# Fitting a helical minibinder to an Asgard guanylyltransferase

The target is a probable molybdenum cofactor guanylyltransferase from the Asgard group of archaea. Its binding site centres on a helix that mixes acidic and hydrophobic side chains, next to a patch rich in histidines. All structures and outcomes here are computed predictions, so experiments might show different effects on binding.

Target sequence: MCKWRNCFTTLYRRTDCSHDNRIPSSSRGILVGKKLSCRKFVREIVENMNDITVAILAGGSSKRFGSDKALAEFQGKPLILHMLDIAKRISSTILVVVSDEEQGNRLDPYVKNAKIVIDPEGEPKCALTGALTAFEHTETTHVILLPVDTPLAEPELLKMLIRLSPGHGAVIPSWPSGYIEPLHSVYHAEHAYALGLDIMEQGLRRMSDLLDRIQHVLYVSTETLNQFDPDLDTFVNFNTLKELKDAERKRTRR

Starting binder, 90 residues: MTLAKALARLVSAMFALWKKLLEAIEFGVSEELIKEIEKLMKEIEKLEKEFEEALEKNPKLKKKQRKNFKRYSKLISQLKVEYYEKKRKR

Co-folded model of the target and the binder:
Amino acid sequence: MCKWRNCFTTLYRRTDCSHDNRIPSSSRGILVGKKLSCRKFVREIVENMNDITVAILAGGSSKRFGSDKALAEFQGKPLILHMLDIAKRISSTILVVVSDEEQGNRLDPYVKNAKIVIDPEGEPKCALTGALTAFEHTETTHVILLPVDTPLAEPELLKMLIRLSPGHGAVIPSWPSGYIEPLHSVYHAEHAYALGLDIMEQGLRRMSDLLDRIQHVLYVSTETLNQFDPDLDTFVNFNTLKELKDAERKRTRR
Amino acid sequence: MTLAKALARLVSAMFALWKKLLEAIEFGVSEELIKEIEKLMKEIEKLEKEFEEALEKNPKLKKKQRKNFKRYSKLISQLKVEYYEKKRKR
């Protein structure tokens, strides 16, 4: 009956219950040995919640680019490489989600120290499908989803979202207008995956349908996030080659 | 009940348990928190049984889907072993 209670009470008081603040080691050996299994169990749960996977959603084709948007160049470098550089500043565990094996083959020469994962055949080509592929292949507690077309994303803004993720099913940037950013957002991977499978069976396909089911969603105002990225360049996406070229001229002057 | 729905219910209960365990780490343990955790563990046992029954009724699962569903069963077994083993040893 009381073994769970004793385990949690011991863990709660471990650092604060030293009767001798001068030399905490005097009782450490006995208490540490007796209480280590409880602390190990709880630590494993916490450690799983602190690890992060970065998943770049590169799937789909864009007719506006005439080819694969992930390979469109910004400042002489493909968008996928910009996003990989951003992802590497956040975590060593990186997924690149592609629509099919052919896209995987096209991106493979550019993808190093990351894993290419492929959307299932016969599923709708939409953001939710790519998100579910990312969730399925995530072994960490949380995953941050990134689109491929935001090469100006600020790693410190993204790290802030990740730091807020313990205890939440998702951490989502929100604008004063009420618009949200489901693809610069942190998700509890197993929670989101199971719910995503359920809504897909019901014929629902929107990221907002998934977010309606996720428990303990934390919305973070862009008015708070701008402390890390004053211009909120993190959320600037490029949908055409003109937009890419216009952004290159602006950044060159700056 | 479909397999996806059974999994969603089980994983939601697992998420609720993980949140309660985080609460215990950060704010300490109370009698009420212990009772809530025990109630969730009993609910998870029920939902795990329902999930395993749904899994047995879906013999044509793709290999990848079956692997993912079995991963959840393994995680639940690990949580149950840690919880009940410590509860009994003391």

In the starting model, the binder's helix 1 lays A4, A8 and V11 along the target helix spanning E190 to E201. Binder F15 sits among the target's H168, H188, H191 and H216, while helix 3 reaches the target's Y193 and F41. Each design below edits the current lead, the best binder so far, which is initially the starting sequence.

## The loop after helix 1

The first edit, G28Q, puts a polar side chain on a binder loop glycine that has no steady contact with the target. The design scores below the current lead. It cannot be placed reliably on the target, so contacts offer no explanation, though glycine can adopt backbone angles that strain other residues.

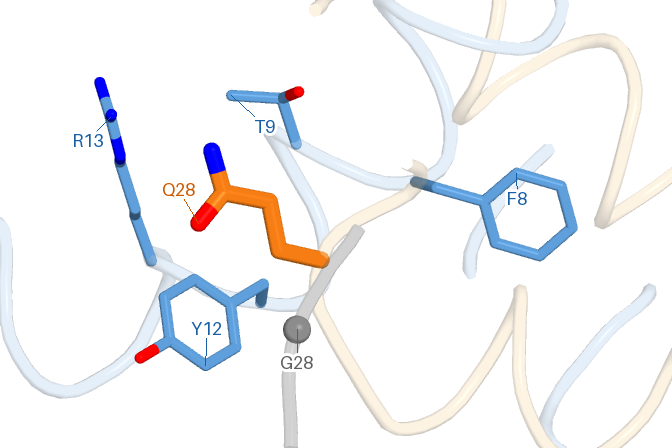
G28Q is overlaid on the earlier pose near target F8, T9, Y12 and R13, with the old residue in gray, the new one in orange and target residues in blue. Throughout, dashed lines are the polar contacts of just the one model drawn; only those that persist from model to model count as bonds in the text.

G28W tries a large aromatic ring at the same non-contacting position. It comes out behind in the prediction, again with an uncertain binding mode. Since two very different replacements both lose, the loop may depend on glycine's flexibility or small size.

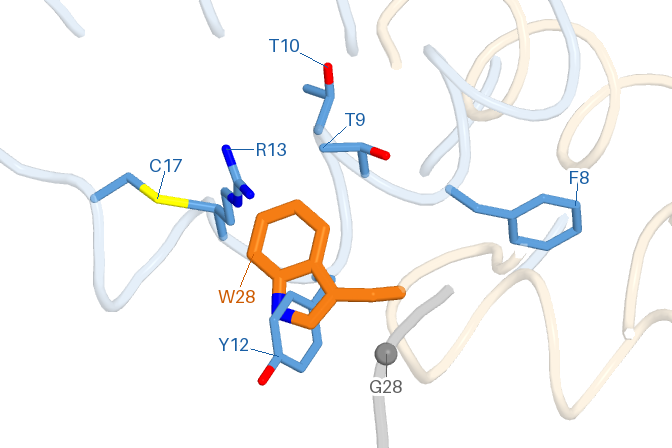
G28W is overlaid on the earlier pose near target F8, Y12, R13 and C17.

## Helix 3 and the edges of the interface

Near the end of helix 3, K87L replaces a lysine that has no lasting partner on the target. This design scores below the current lead, and its position on the target is unclear. Trading a charge for a greasy group may suit this helix end poorly, but no contact shows that.

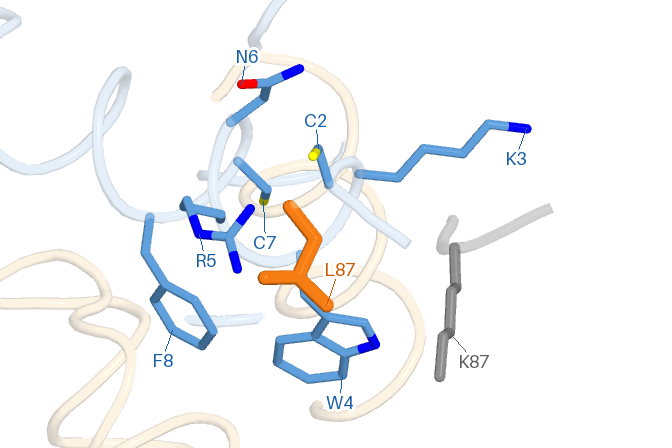
K87L is overlaid on the earlier pose beside target residues C2 through F8.

The next design combines L7V, L22M and Y83M. Binder L7 only grazes the target's A194 and L197, binder L22 rests against target M49 and P166, and binder Y83 makes no consistent contact. Together the edits come out far behind in the prediction. No dependable arrangement of the complex emerges, and the loss cannot be assigned to any one edit.

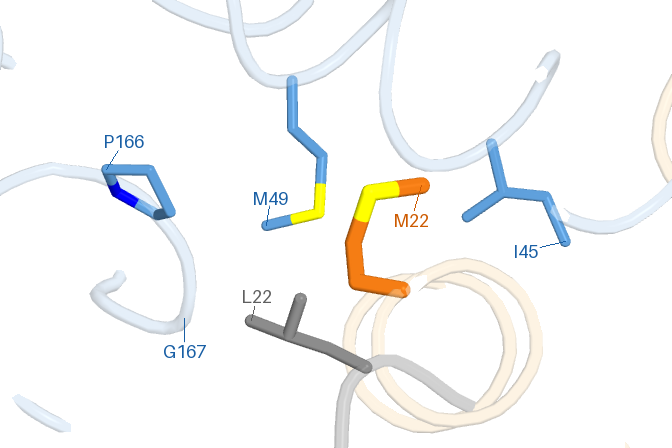
L22M is overlaid on the earlier pose with target I45, M49, P166 and G167.

E82K, K86D and K87Y rearrange the charges at the end of helix 3. Binder E82 lies against target F41, close to the like charge of target E44. Binder K86 touches target S37 and C38 and hydrogen-bonds to the S37 backbone. The combination scores below the current lead and has no well-defined placement. Any relief of repulsion at position 82 may be outweighed by losing the lysine's hydrogen bond, though the edits are not separated here.

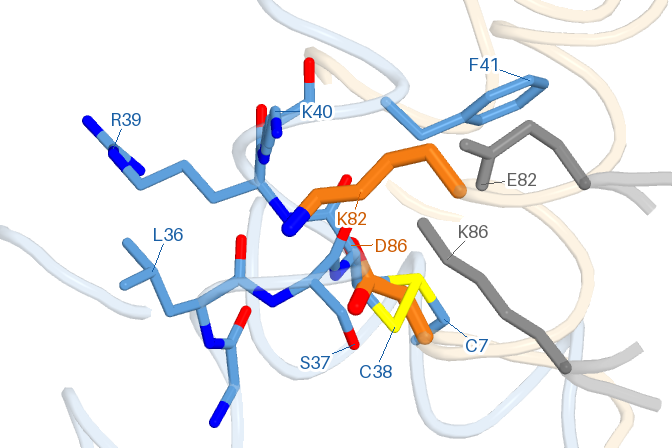
K86D and E82K are overlaid on the earlier pose near target S37, C38, R39, K40 and F41.

Y72R replaces a helix 3 tyrosine that leans on the target's E190 and Y193. In the prediction, it comes out behind. Arginine could in principle pair with that glutamate, but the model settles on no trustworthy complex. The tyrosine's broad ring may matter more here than a complementary charge.

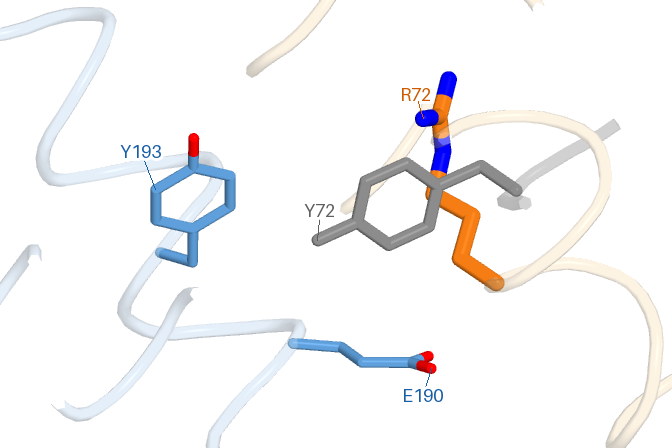
Y72R is overlaid on the earlier pose beside target E190 and Y193.

Y83N puts a small amide in place of a tyrosine with no regular target contact. The design scores below the current lead, with its docking unresolved. Contacts do not explain this, although asparagine is a poor helix former and might unsettle helix 3. The starting sequence remains the current lead.

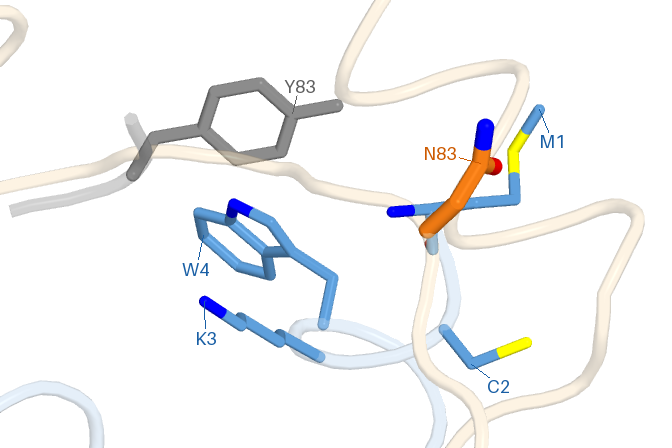
Y83N is overlaid on the earlier pose near target M1, C2, K3 and W4.

## Along the face of helix 1

K19V changes the residue one turn beyond binder F15. The lysine hydrogen-bonds to the backbone of target G167 and lies against target H216. This design comes out far ahead in the prediction and becomes the current lead.

Valine keeps the H216 contact, gives up the hydrogen bond, and the binder shifts. Binder W18 moves from target M49 to P166, and binder L61 meets target E190 and Y193. Meanwhile, binder I25 leaves target V46, and binder N68 loses its hydrogen bond to target Y193. A compact, uncharged side chain plausibly lets the helix settle better against the histidine patch, even at the cost of polar contacts.

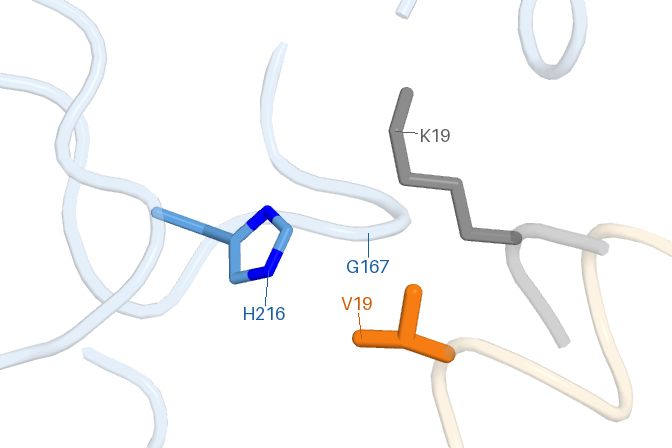
K19V is shown with target G167 and H216, with the old binder overlaid on the new pose.

With V19 in place, the next design adds A4N, L22R and K64T. Binder A4 touches target L197 and E201, and binder L22 touches target M49 and P166. Binder K64 now hydrogen-bonds to the backbone of target T138 and lies along target E139 and E190. The trio scores above the current lead, and all three edits carry forward.

Binder N4 keeps alanine's contacts and adds a hydrogen bond to target E201. Binder R22 rests on target P166 and G167, and binder T64 hydrogen-bonds to target E136. The pose moves again: binder K62 forms a salt bridge with target E136, binder S12 makes a backbone hydrogen bond to target Q215, and binder Q65 meets target Y193. The contacts that binder W18 and L61 had just gained disappear. Polar pairing with the target's glutamates may explain the gain, but no single edit can take the credit.

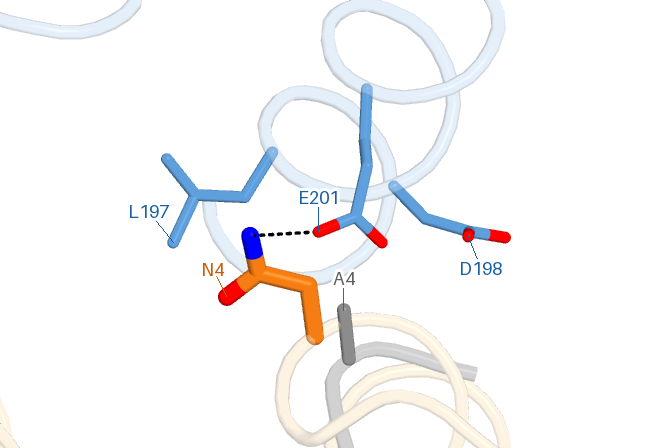
A4N is shown beside target L197, D198 and E201.

## The target's E190 and the surrounding interface

F27Y, N68F and Y72E come as a set. Binder F27 has no stable target contact, binder N68 now hydrogen-bonds to the backbone of target E136, and binder Y72 sits against target H188 and E190. The result scores far below the current lead.

Binder Y27 still finds no partner, binder F68 trades the hydrogen bond for contact with target E190 and Y193, and binder E72 brings a negative charge close to target E190. The binder shifts, separating its S12 from target Q215 and its W18 from target H142. Repulsion between the glutamates is a likely contributor, though it is not isolated.

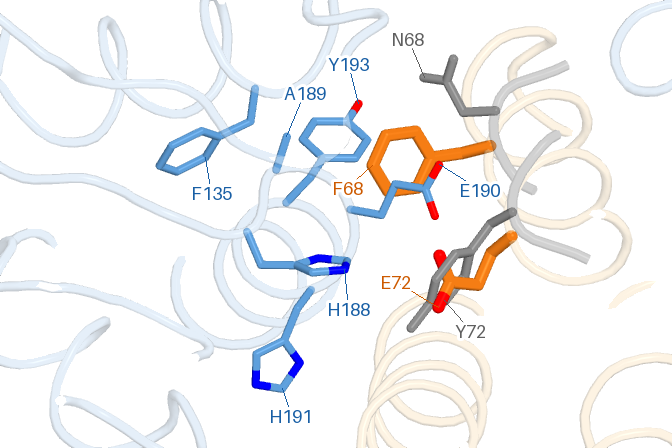
N68F and Y72E are shown near target H188, E190 and Y193, with the old binder overlaid on the new pose.

N68R changes only the asparagine that bonds to the target's E136 backbone. It comes out behind in the prediction. Yet the arginine looks well connected: it hydrogen-bonds to the backbones of target F135, E136 and T138, touches target Y193 and forms a salt bridge with target E190. Elsewhere, binder W18 again loses target H142. That loss, or the cost of pinning down a long flexible side chain, may outweigh the added bonds.

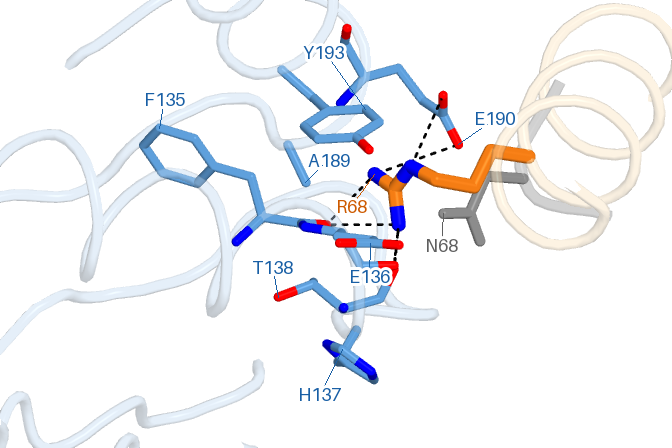
N68R is shown among target F135, E136, T138, E190 and Y193.

At the end of helix 1, F27I replaces the phenylalanine that makes no sustained contact with the target. The design scores below the current lead. Isoleucine makes no such contact either, but the pose shifts. Any effect is presumably indirect, perhaps through the binder's own packing.

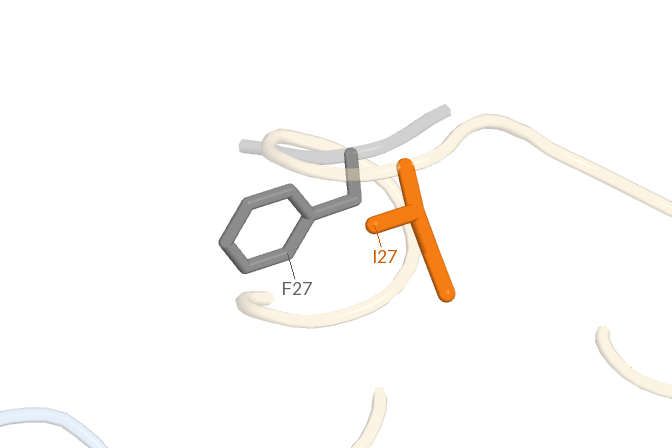
F27I is shown with the old binder overlaid on the new pose and no target residue close enough to draw.

L7Y enlarges a helix 1 leucine that only brushes target A194. This design comes out ahead in the prediction and takes over as the current lead. The tyrosine sits against A194 and hydrogen-bonds to target E190. Its ring probably fills space that leucine left open while carrying a hydroxyl out to the carboxylate, a good match for a helix that is part hydrophobic and part acidic.

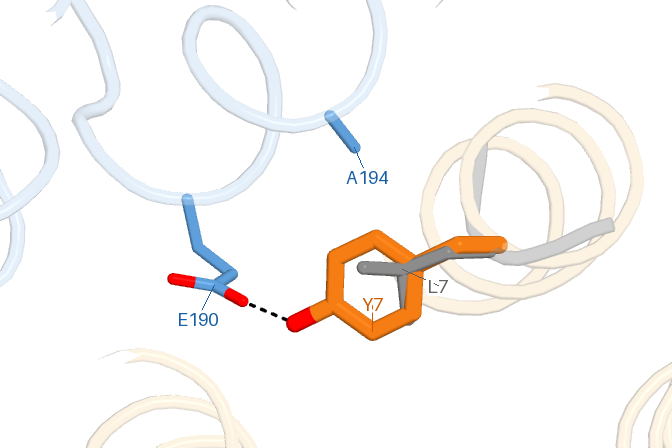
L7Y is shown with target E190 and A194.

Another design combines F15H, R22I and Y72H. Binder F15 nestles among target H168, G169, H188, H191, Q215 and H216. Binder R22 touches target P166, and binder Y72 touches target H188 and E190. The prediction puts this design far behind, with no reliable placement on the target. Putting a smaller, more polar ring in the enclosed position 15 is a plausible cause, but the other two edits may share the blame.

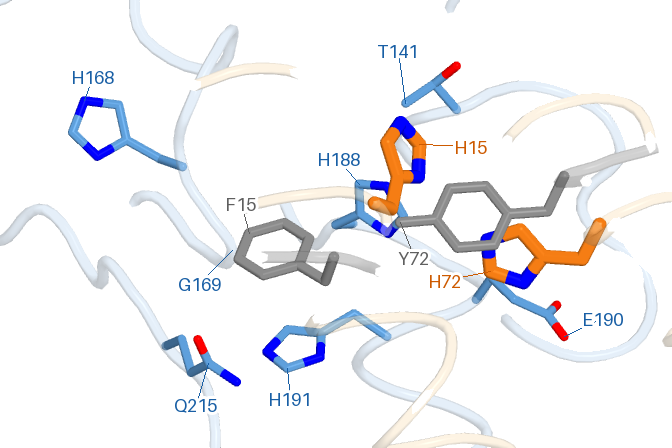
F15H and Y72H are overlaid on the earlier pose near target H168, H188, E190 and H191.

## The interface as a whole

The best design overall carries A4N, L7Y, K19V, L22R and K64T. It scores far above the starting binder, and its interface is predicted with confidence.

Its sequence: MTLNKAYARLVSAMFALWVKLREAIEFGVSEELIKEIEKLMKEIEKLEKEFEEALEKNPKLKKTQRKNFKRYSKLISQLKVEYYEKKRKR

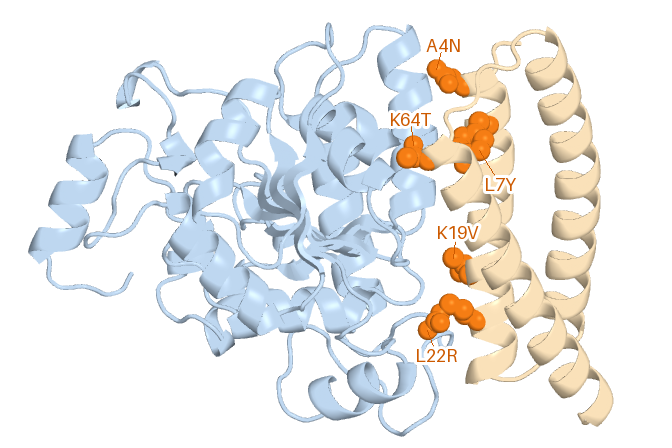
The whole complex shows the target in pale blue and the binder in pale orange, with side chains that differ from the start as orange spheres.

The predictions favor a helix 1 that covers the target's histidine patch with hydrophobic side chains: phenylalanine at binder position 15, tryptophan at 18 and a compact valine at 19. Along the target's helix, they favor tyrosine at binder position 7, which both packs and hydrogen-bonds. The small binder residues A8 and V11 sit alongside it, and binder T2 bonds to target E201, though none of these was varied.

In and just before helix 3, the favored design meets an acidic surface with hydrogen-bond donors and positive charges. Binder K62, T64 and N68 engage target E136, binder K67 and R71 pair with target E139, and binder Y72 covers target H188 and E190. The binder's N4, R22 and T64 are supported only as a group.

The predictions argue against replacing binder Y72, probably above all with an acid next to target E190, and against bulky replacements for binder N68, even one that adds bonds. They also favor leaving binder F27, G28, Y83 and K87 alone: these residues make no steady target contact, yet every design that changes them comes out behind.